User: This site on bacterial shikimate kinase poses a mixed chemical problem: a strand offers backbone hydrogen bonds, while the surface around it combines small nonpolar side chains with charges of both signs. A minibinder has to accommodate them all.

The target sequence is: MAHWRTPSRIFLVGPMGAGKSTVGRELANLLGLEFIDSDAAIEARTGVSIPWIFDIEGEAGFRAREAAVIDELTGRDGVVVATGGGAVTTPANRDLLGARGVVVYLYTPVSVQLQRTRHDTNRPLLQSDDPEARLQSLLAERDPLYREVADVVVETTGGRARSVARRIVEALQGQPS

The starting binder is: GVTVSVTPYGVVARVGDLELTARFDSPLARRTARWEIRDGVHRVRMLDARGRPVERAFRVPER

How do they meet?

Advisor: The binder's third strand pairs with the target backbone at Asp151 and Val153, and its sixth strand lies against target Ala171. Every structure and outcome here is a computed prediction, with no experiment to confirm it. Each mutant is compared with the reference, the best binder so far, which is initially the starting sequence.

User: What does p.Ala57Pro do?

Advisor: Predicted binding is greatly reduced. Binder Ala57, in the sixth strand, has no stable target contact, yet the mutant cannot be placed with confidence. Proline lacks an amide hydrogen and restricts the backbone, so it may distort the strand.

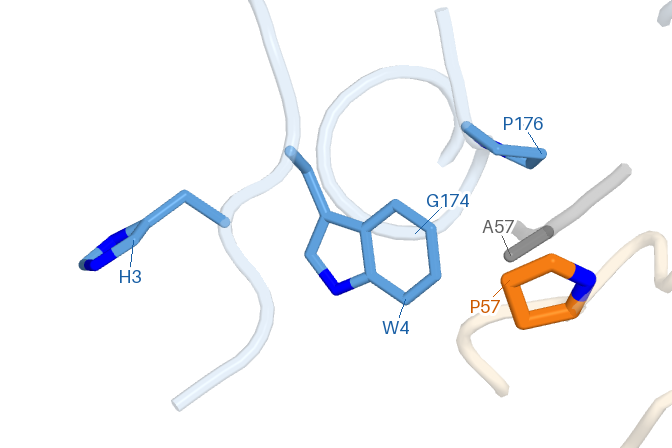
Binder p.Ala57Pro near target Trp4, Gly174 and Pro176, with the old side chain gray, the new one orange and target residues blue. Only one of the repeated predictions is pictured each time, with dashes for its possible hydrogen bonds; a bond that most other predictions lack is treated as absent in the text.

User: And p.Arg23Asn, in the third strand?

Advisor: It ranks far worse. Binder Arg23 forms a salt bridge with target Asp151, hydrogen-bonds to the backbone of Gly98 and Val149, and rests against Val149. The mutant has no reliable binding mode; asparagine probably lacks the reach and charge for these jobs.

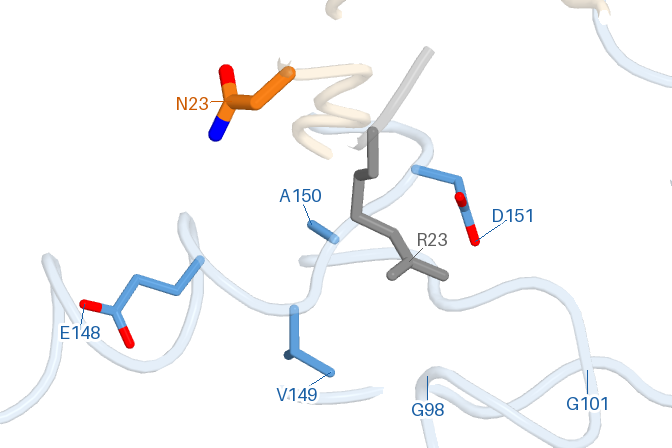
Binder p.Arg23Asn, overlaid on the reference pose, with target Gly98, Val149 and Asp151.

User: How about p.Leu18Val?

Advisor: Predicted affinity is much lower. Binder Leu18, in the third strand, nestles against target Val154, whereas the mutant's placement is uncertain. Valine is also nonpolar but may be too short to fill that space.

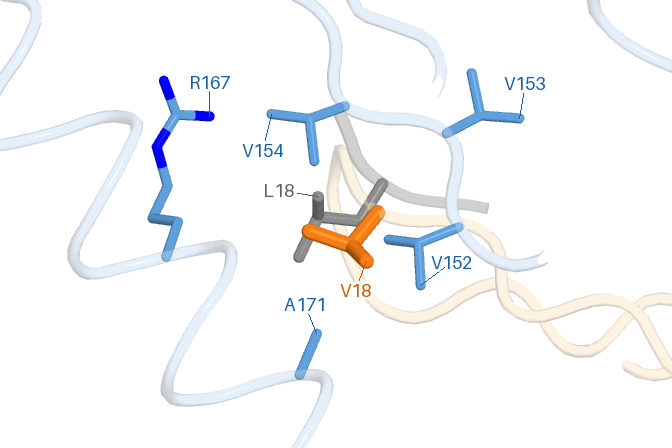
Binder p.Leu18Val with target Val154, Arg167 and Ala171.

User: What happens with p.Leu20Tyr?

Advisor: The mutant is predicted to bind worse. Binder Leu20, on the same strand, touches target Val152 and Ala171, and no convincing complex emerges with tyrosine. A bulky ring with a polar tip may fit this small nonpolar patch poorly.

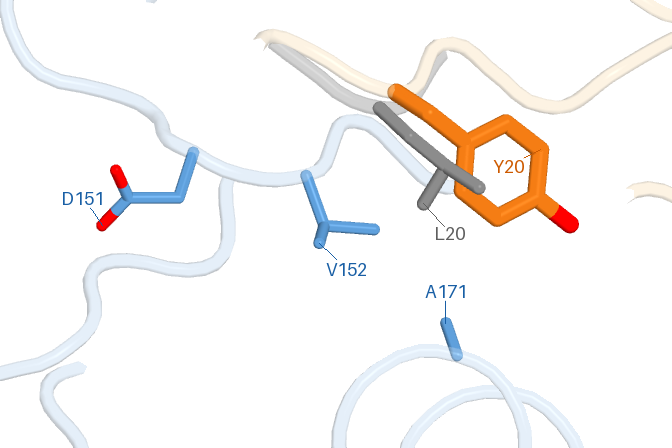
Binder p.Leu20Tyr with target Asp151, Val152 and Ala171.

User: What about p.Arg43Lys, in the fifth strand?

Advisor: Predicted binding is sharply reduced. Binder Arg43 has no persistent target partner and lysine preserves its charge, yet the mutant's pose is uncertain. The contacts do not explain this.

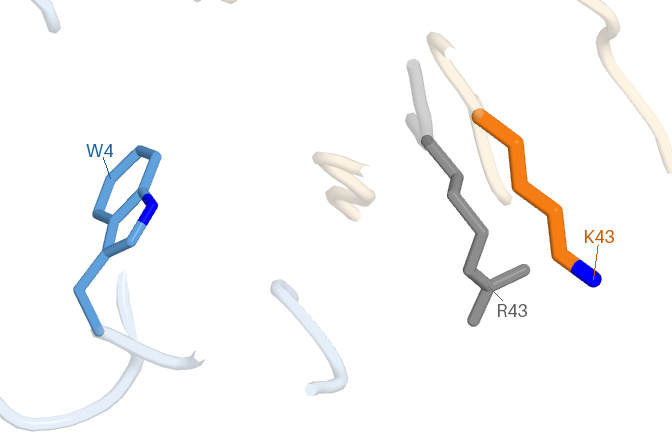
Binder p.Arg43Lys near target Trp4.

User: And p.Arg56Glu?

Advisor: This ranks far worse, with no dependable pose. Binder Arg56, in the sixth strand, makes no lasting target contact. Reversing its charge might disturb the binder itself or its attraction to the target's acidic residues, but that is conjecture.

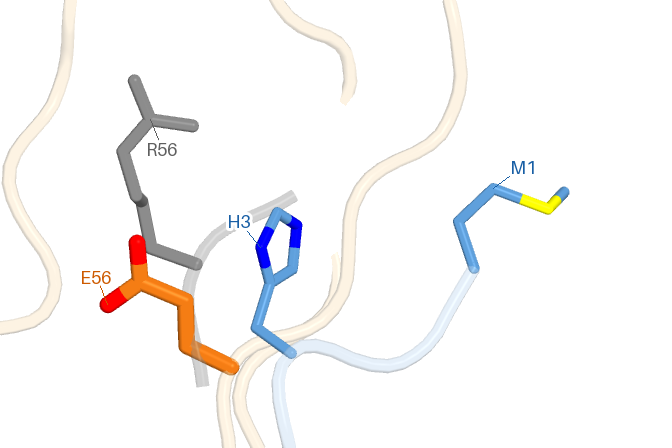
Binder p.Arg56Glu near target Met1 and His3.

User: What does p.Tyr9Arg do?

Advisor: Predicted affinity is much lower. Binder Tyr9 leans from a loop onto target Glu148. Arginine could in principle pair with that glutamate, but the mutant finds no reliable placement, suggesting that the ring's packing matters more than an opposite charge.

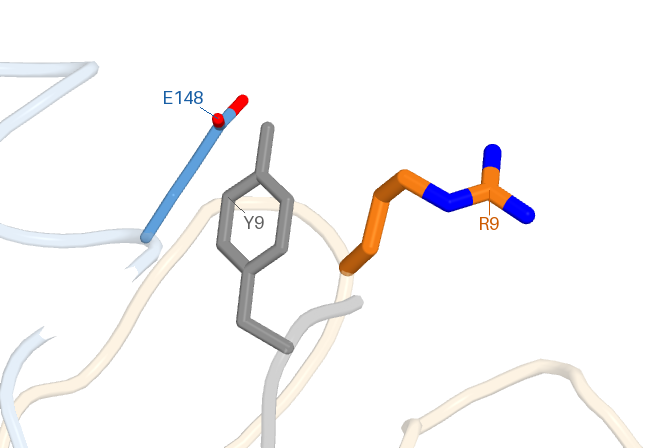
Binder p.Tyr9Arg, overlaid on the reference pose, with target Glu148.

User: How does p.Thr21Lys fare?

Advisor: It is predicted to bind far worse. Binder Thr21, in the third strand, lies against target Asp151 and shares a backbone hydrogen bond with it. With lysine the complex becomes uncertain. A long, charged chain may suit this tight strand pairing less well than a compact, branched one.

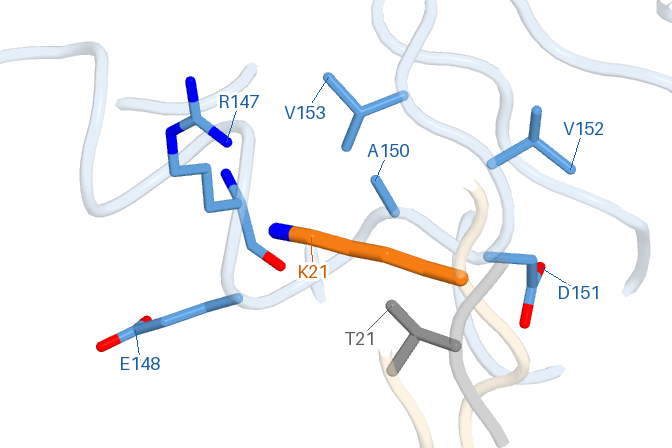
Binder p.Thr21Lys, overlaid on the reference pose, with target Arg147, Asp151 and Val153.

User: And p.Tyr9His?

Advisor: Predicted binding is essentially unchanged. Binder His9 rests on target Glu148 as tyrosine does. Taken with the arginine mutant, this suggests that an aromatic ring is the useful feature. The reference keeps tyrosine.

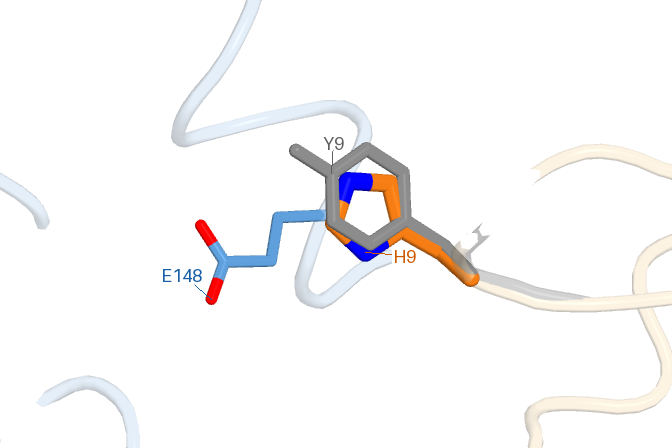
Binder p.Tyr9His with target Glu148.

User: What about p.Phe58Trp, in the sixth strand?

Advisor: It ranks about the same. Binder Phe58 touches target Asp151 and Leu172; tryptophan keeps both and adds Val102, Val152 and Gln175. There seems to be room for the larger ring, but broader contact brings no clear gain, and the starting sequence remains the reference.

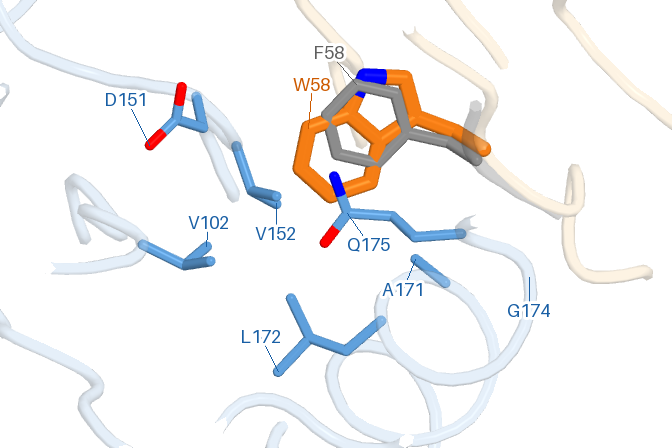
Binder p.Phe58Trp with target Val102, Asp151, Val152, Leu172 and Gln175.

User: What happens with p.Asp17Asn?

Advisor: Predicted binding is improved, and this mutant becomes the reference. Binder Asp17, in a loop, has a backbone hydrogen bond with target Glu155 and a salt bridge with Arg167. Asparagine keeps the former, hydrogen-bonds to Arg167 and adds a bond to the Glu155 backbone. Its amide can donate as well as accept hydrogen bonds, which plausibly helps, as might removing a negative charge near Glu155. Elsewhere, binder Ala57 meets target Trp4, while binder Leu20 and Arg59 lose their packing against target Ala171 and Gly174, respectively.

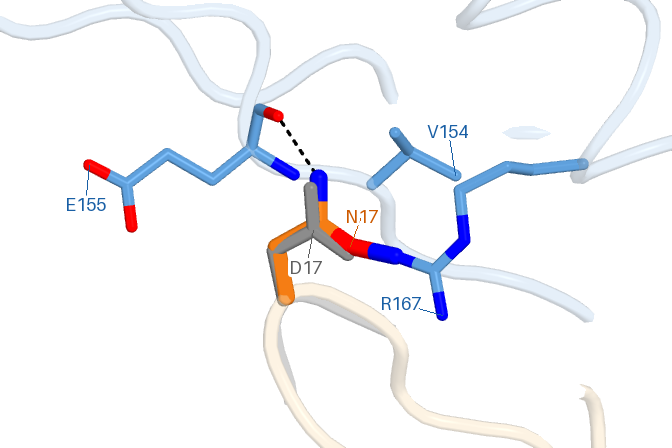
Binder p.Asp17Asn with target Val154, Glu155 and Arg167.

User: How about p.Leu18Arg?

Advisor: Predicted affinity is far lower. In this reference, binder Leu18 sits against target Val154 and Arg167; the mutant has no trustworthy pose. Arginine would bring charge to a nonpolar contact beside another arginine. With the valine result, this suggests a need for both leucine's reach and its hydrophobicity.

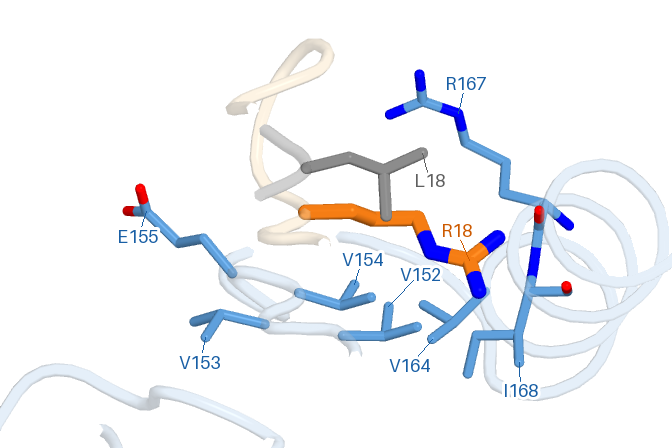
Binder p.Leu18Arg, overlaid on the reference pose, with target Val154 and Arg167.

User: And p.Arg63Gln, at the binder's C-terminus?

Advisor: It ranks better and joins p.Asp17Asn in the reference. Binder Arg63 puts a positive charge close to target Arg167, whereas neutral glutamine only grazes it, so relief of repulsion is a likely cause. Binder Glu62 also gains a hydrogen bond to Arg167 involving the backbone, and binder Leu20 regains target Ala171.

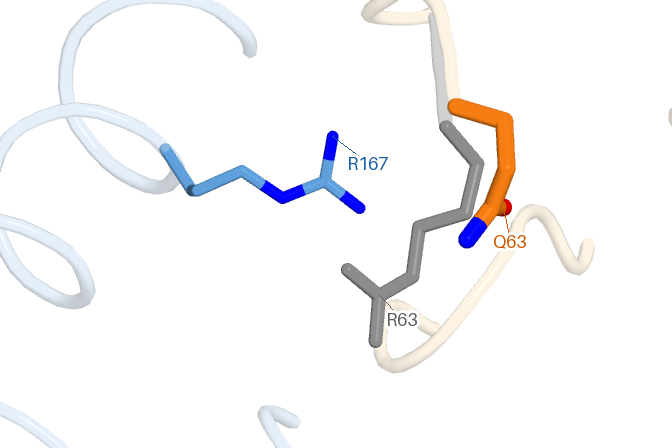
Binder p.Arg63Gln with target Arg167.

User: What does p.Glu55Lys do?

Advisor: Predicted binding is reduced. Neither glutamate nor lysine at this sixth-strand position holds a consistent target contact, so the contacts leave the loss unexplained.

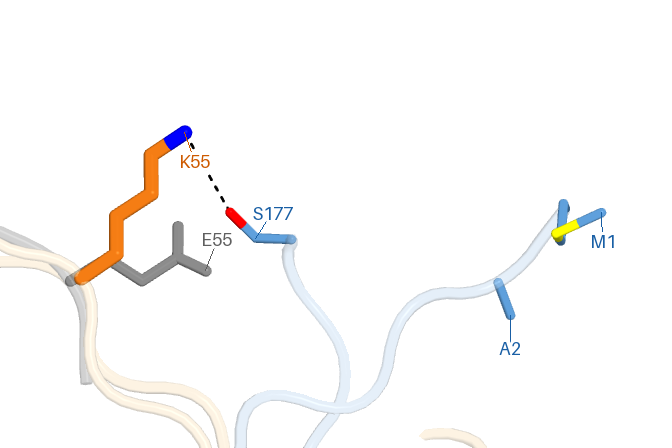
Binder p.Glu55Lys near target Met1, Ala2 and Ser177.

User: What about p.Arg23Asp?

Advisor: The mutant is predicted to bind far worse. Binder Arg23's bonds to target Gly98, Val149 and Asp151 give way to an uncertain pose. Aspartate is short, like asparagine, and would also face Asp151 with a like charge. Both results point to a need for a long, positive hydrogen-bond donor.

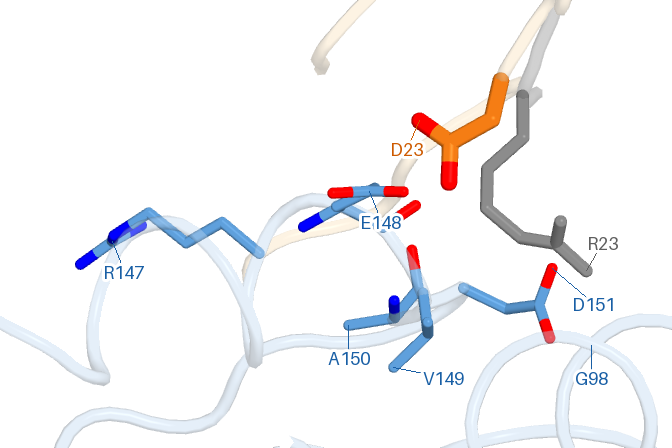
Binder p.Arg23Asp, overlaid on the reference pose, with target Gly98, Val149 and Asp151.

User: How does p.Thr21Val fare?

Advisor: Predicted affinity is much higher, so the reference takes on this mutation too. Binder Val21 keeps threonine's packing and backbone bond with target Asp151. Swapping a hydroxyl for a methyl preserves the branched, strand-favoring shape and may make it easier to bury.

The surrounding contacts also rearrange. Binder Tyr9 gains target Pro144, binder Leu18 gains Ala171, and binder Arg59 moves its backbone bond from Ala171 to Gly174. Binder Leu20 and Phe58 lose target Val152 and Leu172, respectively.

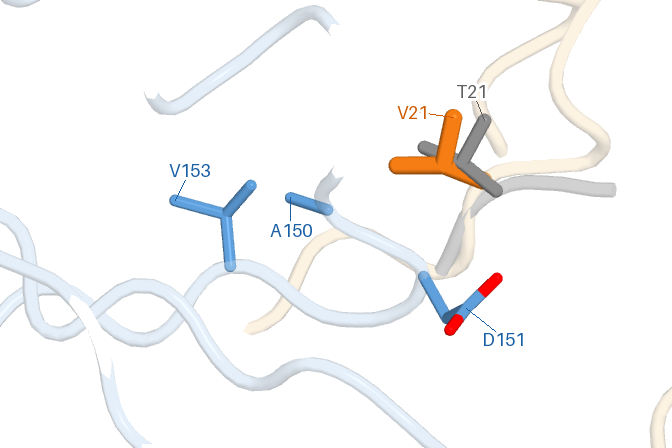
Binder p.Thr21Val with target Ala150, Asp151 and Val153.

User: And p.Asp48Asn?

Advisor: Predicted binding is about unchanged, and the reference stays. Neither side chain at this fifth-strand position engages the target consistently, so its charge appears to matter little.

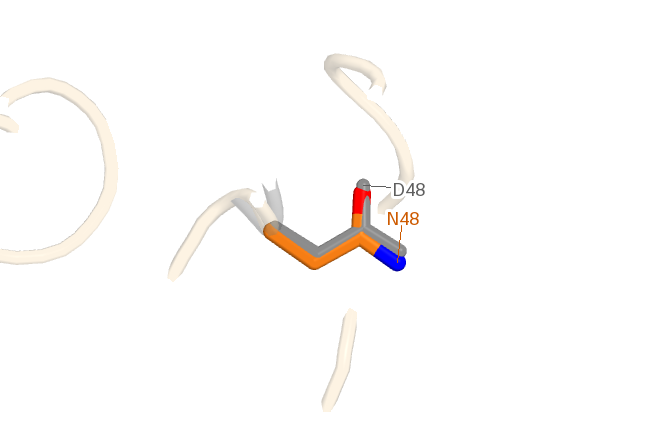
Binder p.Asp48Asn, with no target residue near enough to draw.

User: What happens with p.Val21Gln?

Advisor: It ranks worse. Binder Gln21 keeps the backbone bond with target Asp151 and adds bonds to the backbone of Arg147 and Ala150, but loses valine's packing on Asp151. Binder Leu18 leaves target Ala171 and binder Arg59's backbone bond returns there, while binder Leu20 and Phe58 pick up target Val152 and Asp151. Compact nonpolar packing seems worth more here than extra hydrogen bonds.

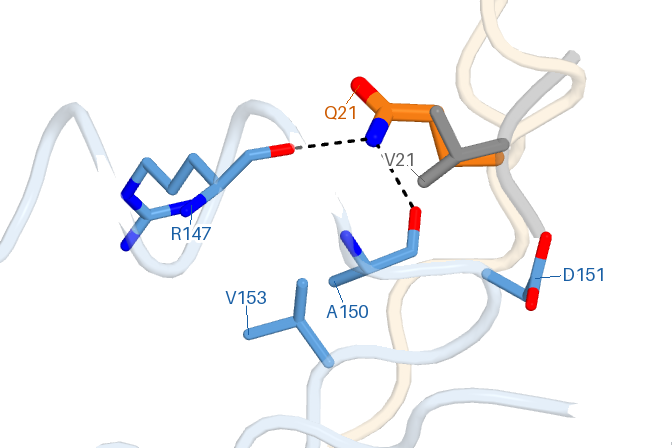
Binder p.Val21Gln with target Arg147, Ala150 and Asp151.

User: What about p.Pro61Ala?

Advisor: Predicted binding is greatly reduced. Binder Pro61, in the tail, rests on target Glu170; alanine has no lasting contact, and the binder shifts. Binder Tyr9, Leu20 and Phe58 lose target Pro144, Ala171 and Gln175, respectively. New contacts from binder Arg23, Arg34 and Leu47 to target Gly98, Gln173 and Arg167 do not compensate. Proline's rigid ring may hold the tail in place.

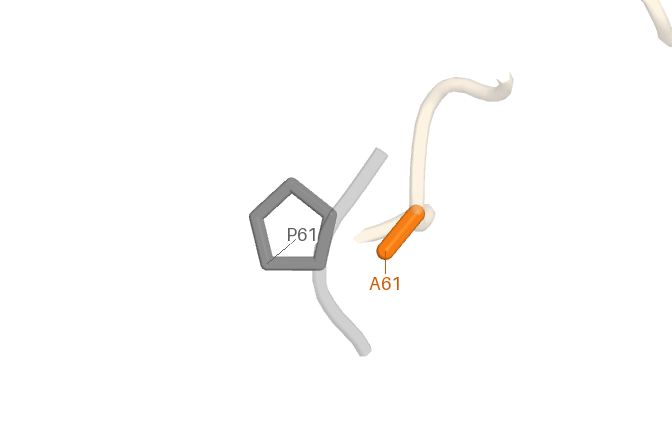
Binder p.Pro61Ala, with the reference overlaid on the mutant's pose and no target residue near enough to draw.

User: Which design is best overall?

Advisor: The one carrying p.Asp17Asn + p.Thr21Val + p.Arg63Gln. It ranks far better than the start, and its interface is predicted with confidence.

Its sequence is: GVTVSVTPYGVVARVGNLELVARFDSPLARRTARWEIRDGVHRVRMLDARGRPVERAFRVPEQ

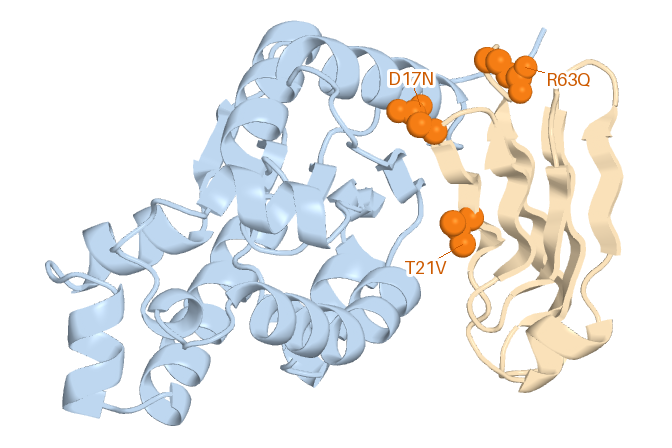
The final complex, with the target pale blue, the binder pale orange and the side chains changed from the start as orange spheres.

User: What does this target want from a binder?

Advisor: The predictions favor backbone pairing from binder positions 17, 19 and 21 to target Glu155, Val153 and Asp151. Along that stretch they favor a neutral amide at 17, leucines at 18 and 20 against the nonpolar patch around target Val154 and Ala171, and a compact, nonpolar valine at 21. Binder Arg23 appears essential for reaching target Asp151 and the nearby backbone. Binder Glu19 and Arg14 form salt bridges with target Arg147 and Glu155, though no mutant tests them.

Around this core, the predictions favor an aromatic ring at binder position 9 against target Glu148, proline at 61 against Glu170, and a neutral residue at 63 near Arg167. Position 58 accepts either phenylalanine or tryptophan.

They disfavor positive charge near target Arg167, shorter side chains at binder positions 18 and 23, tyrosine at 20, long polar chains at 21 and proline at 57. Binder Arg43, Glu55 and Arg56 are also best retained, since changing them lowers predicted affinity even though they have no stable target contact.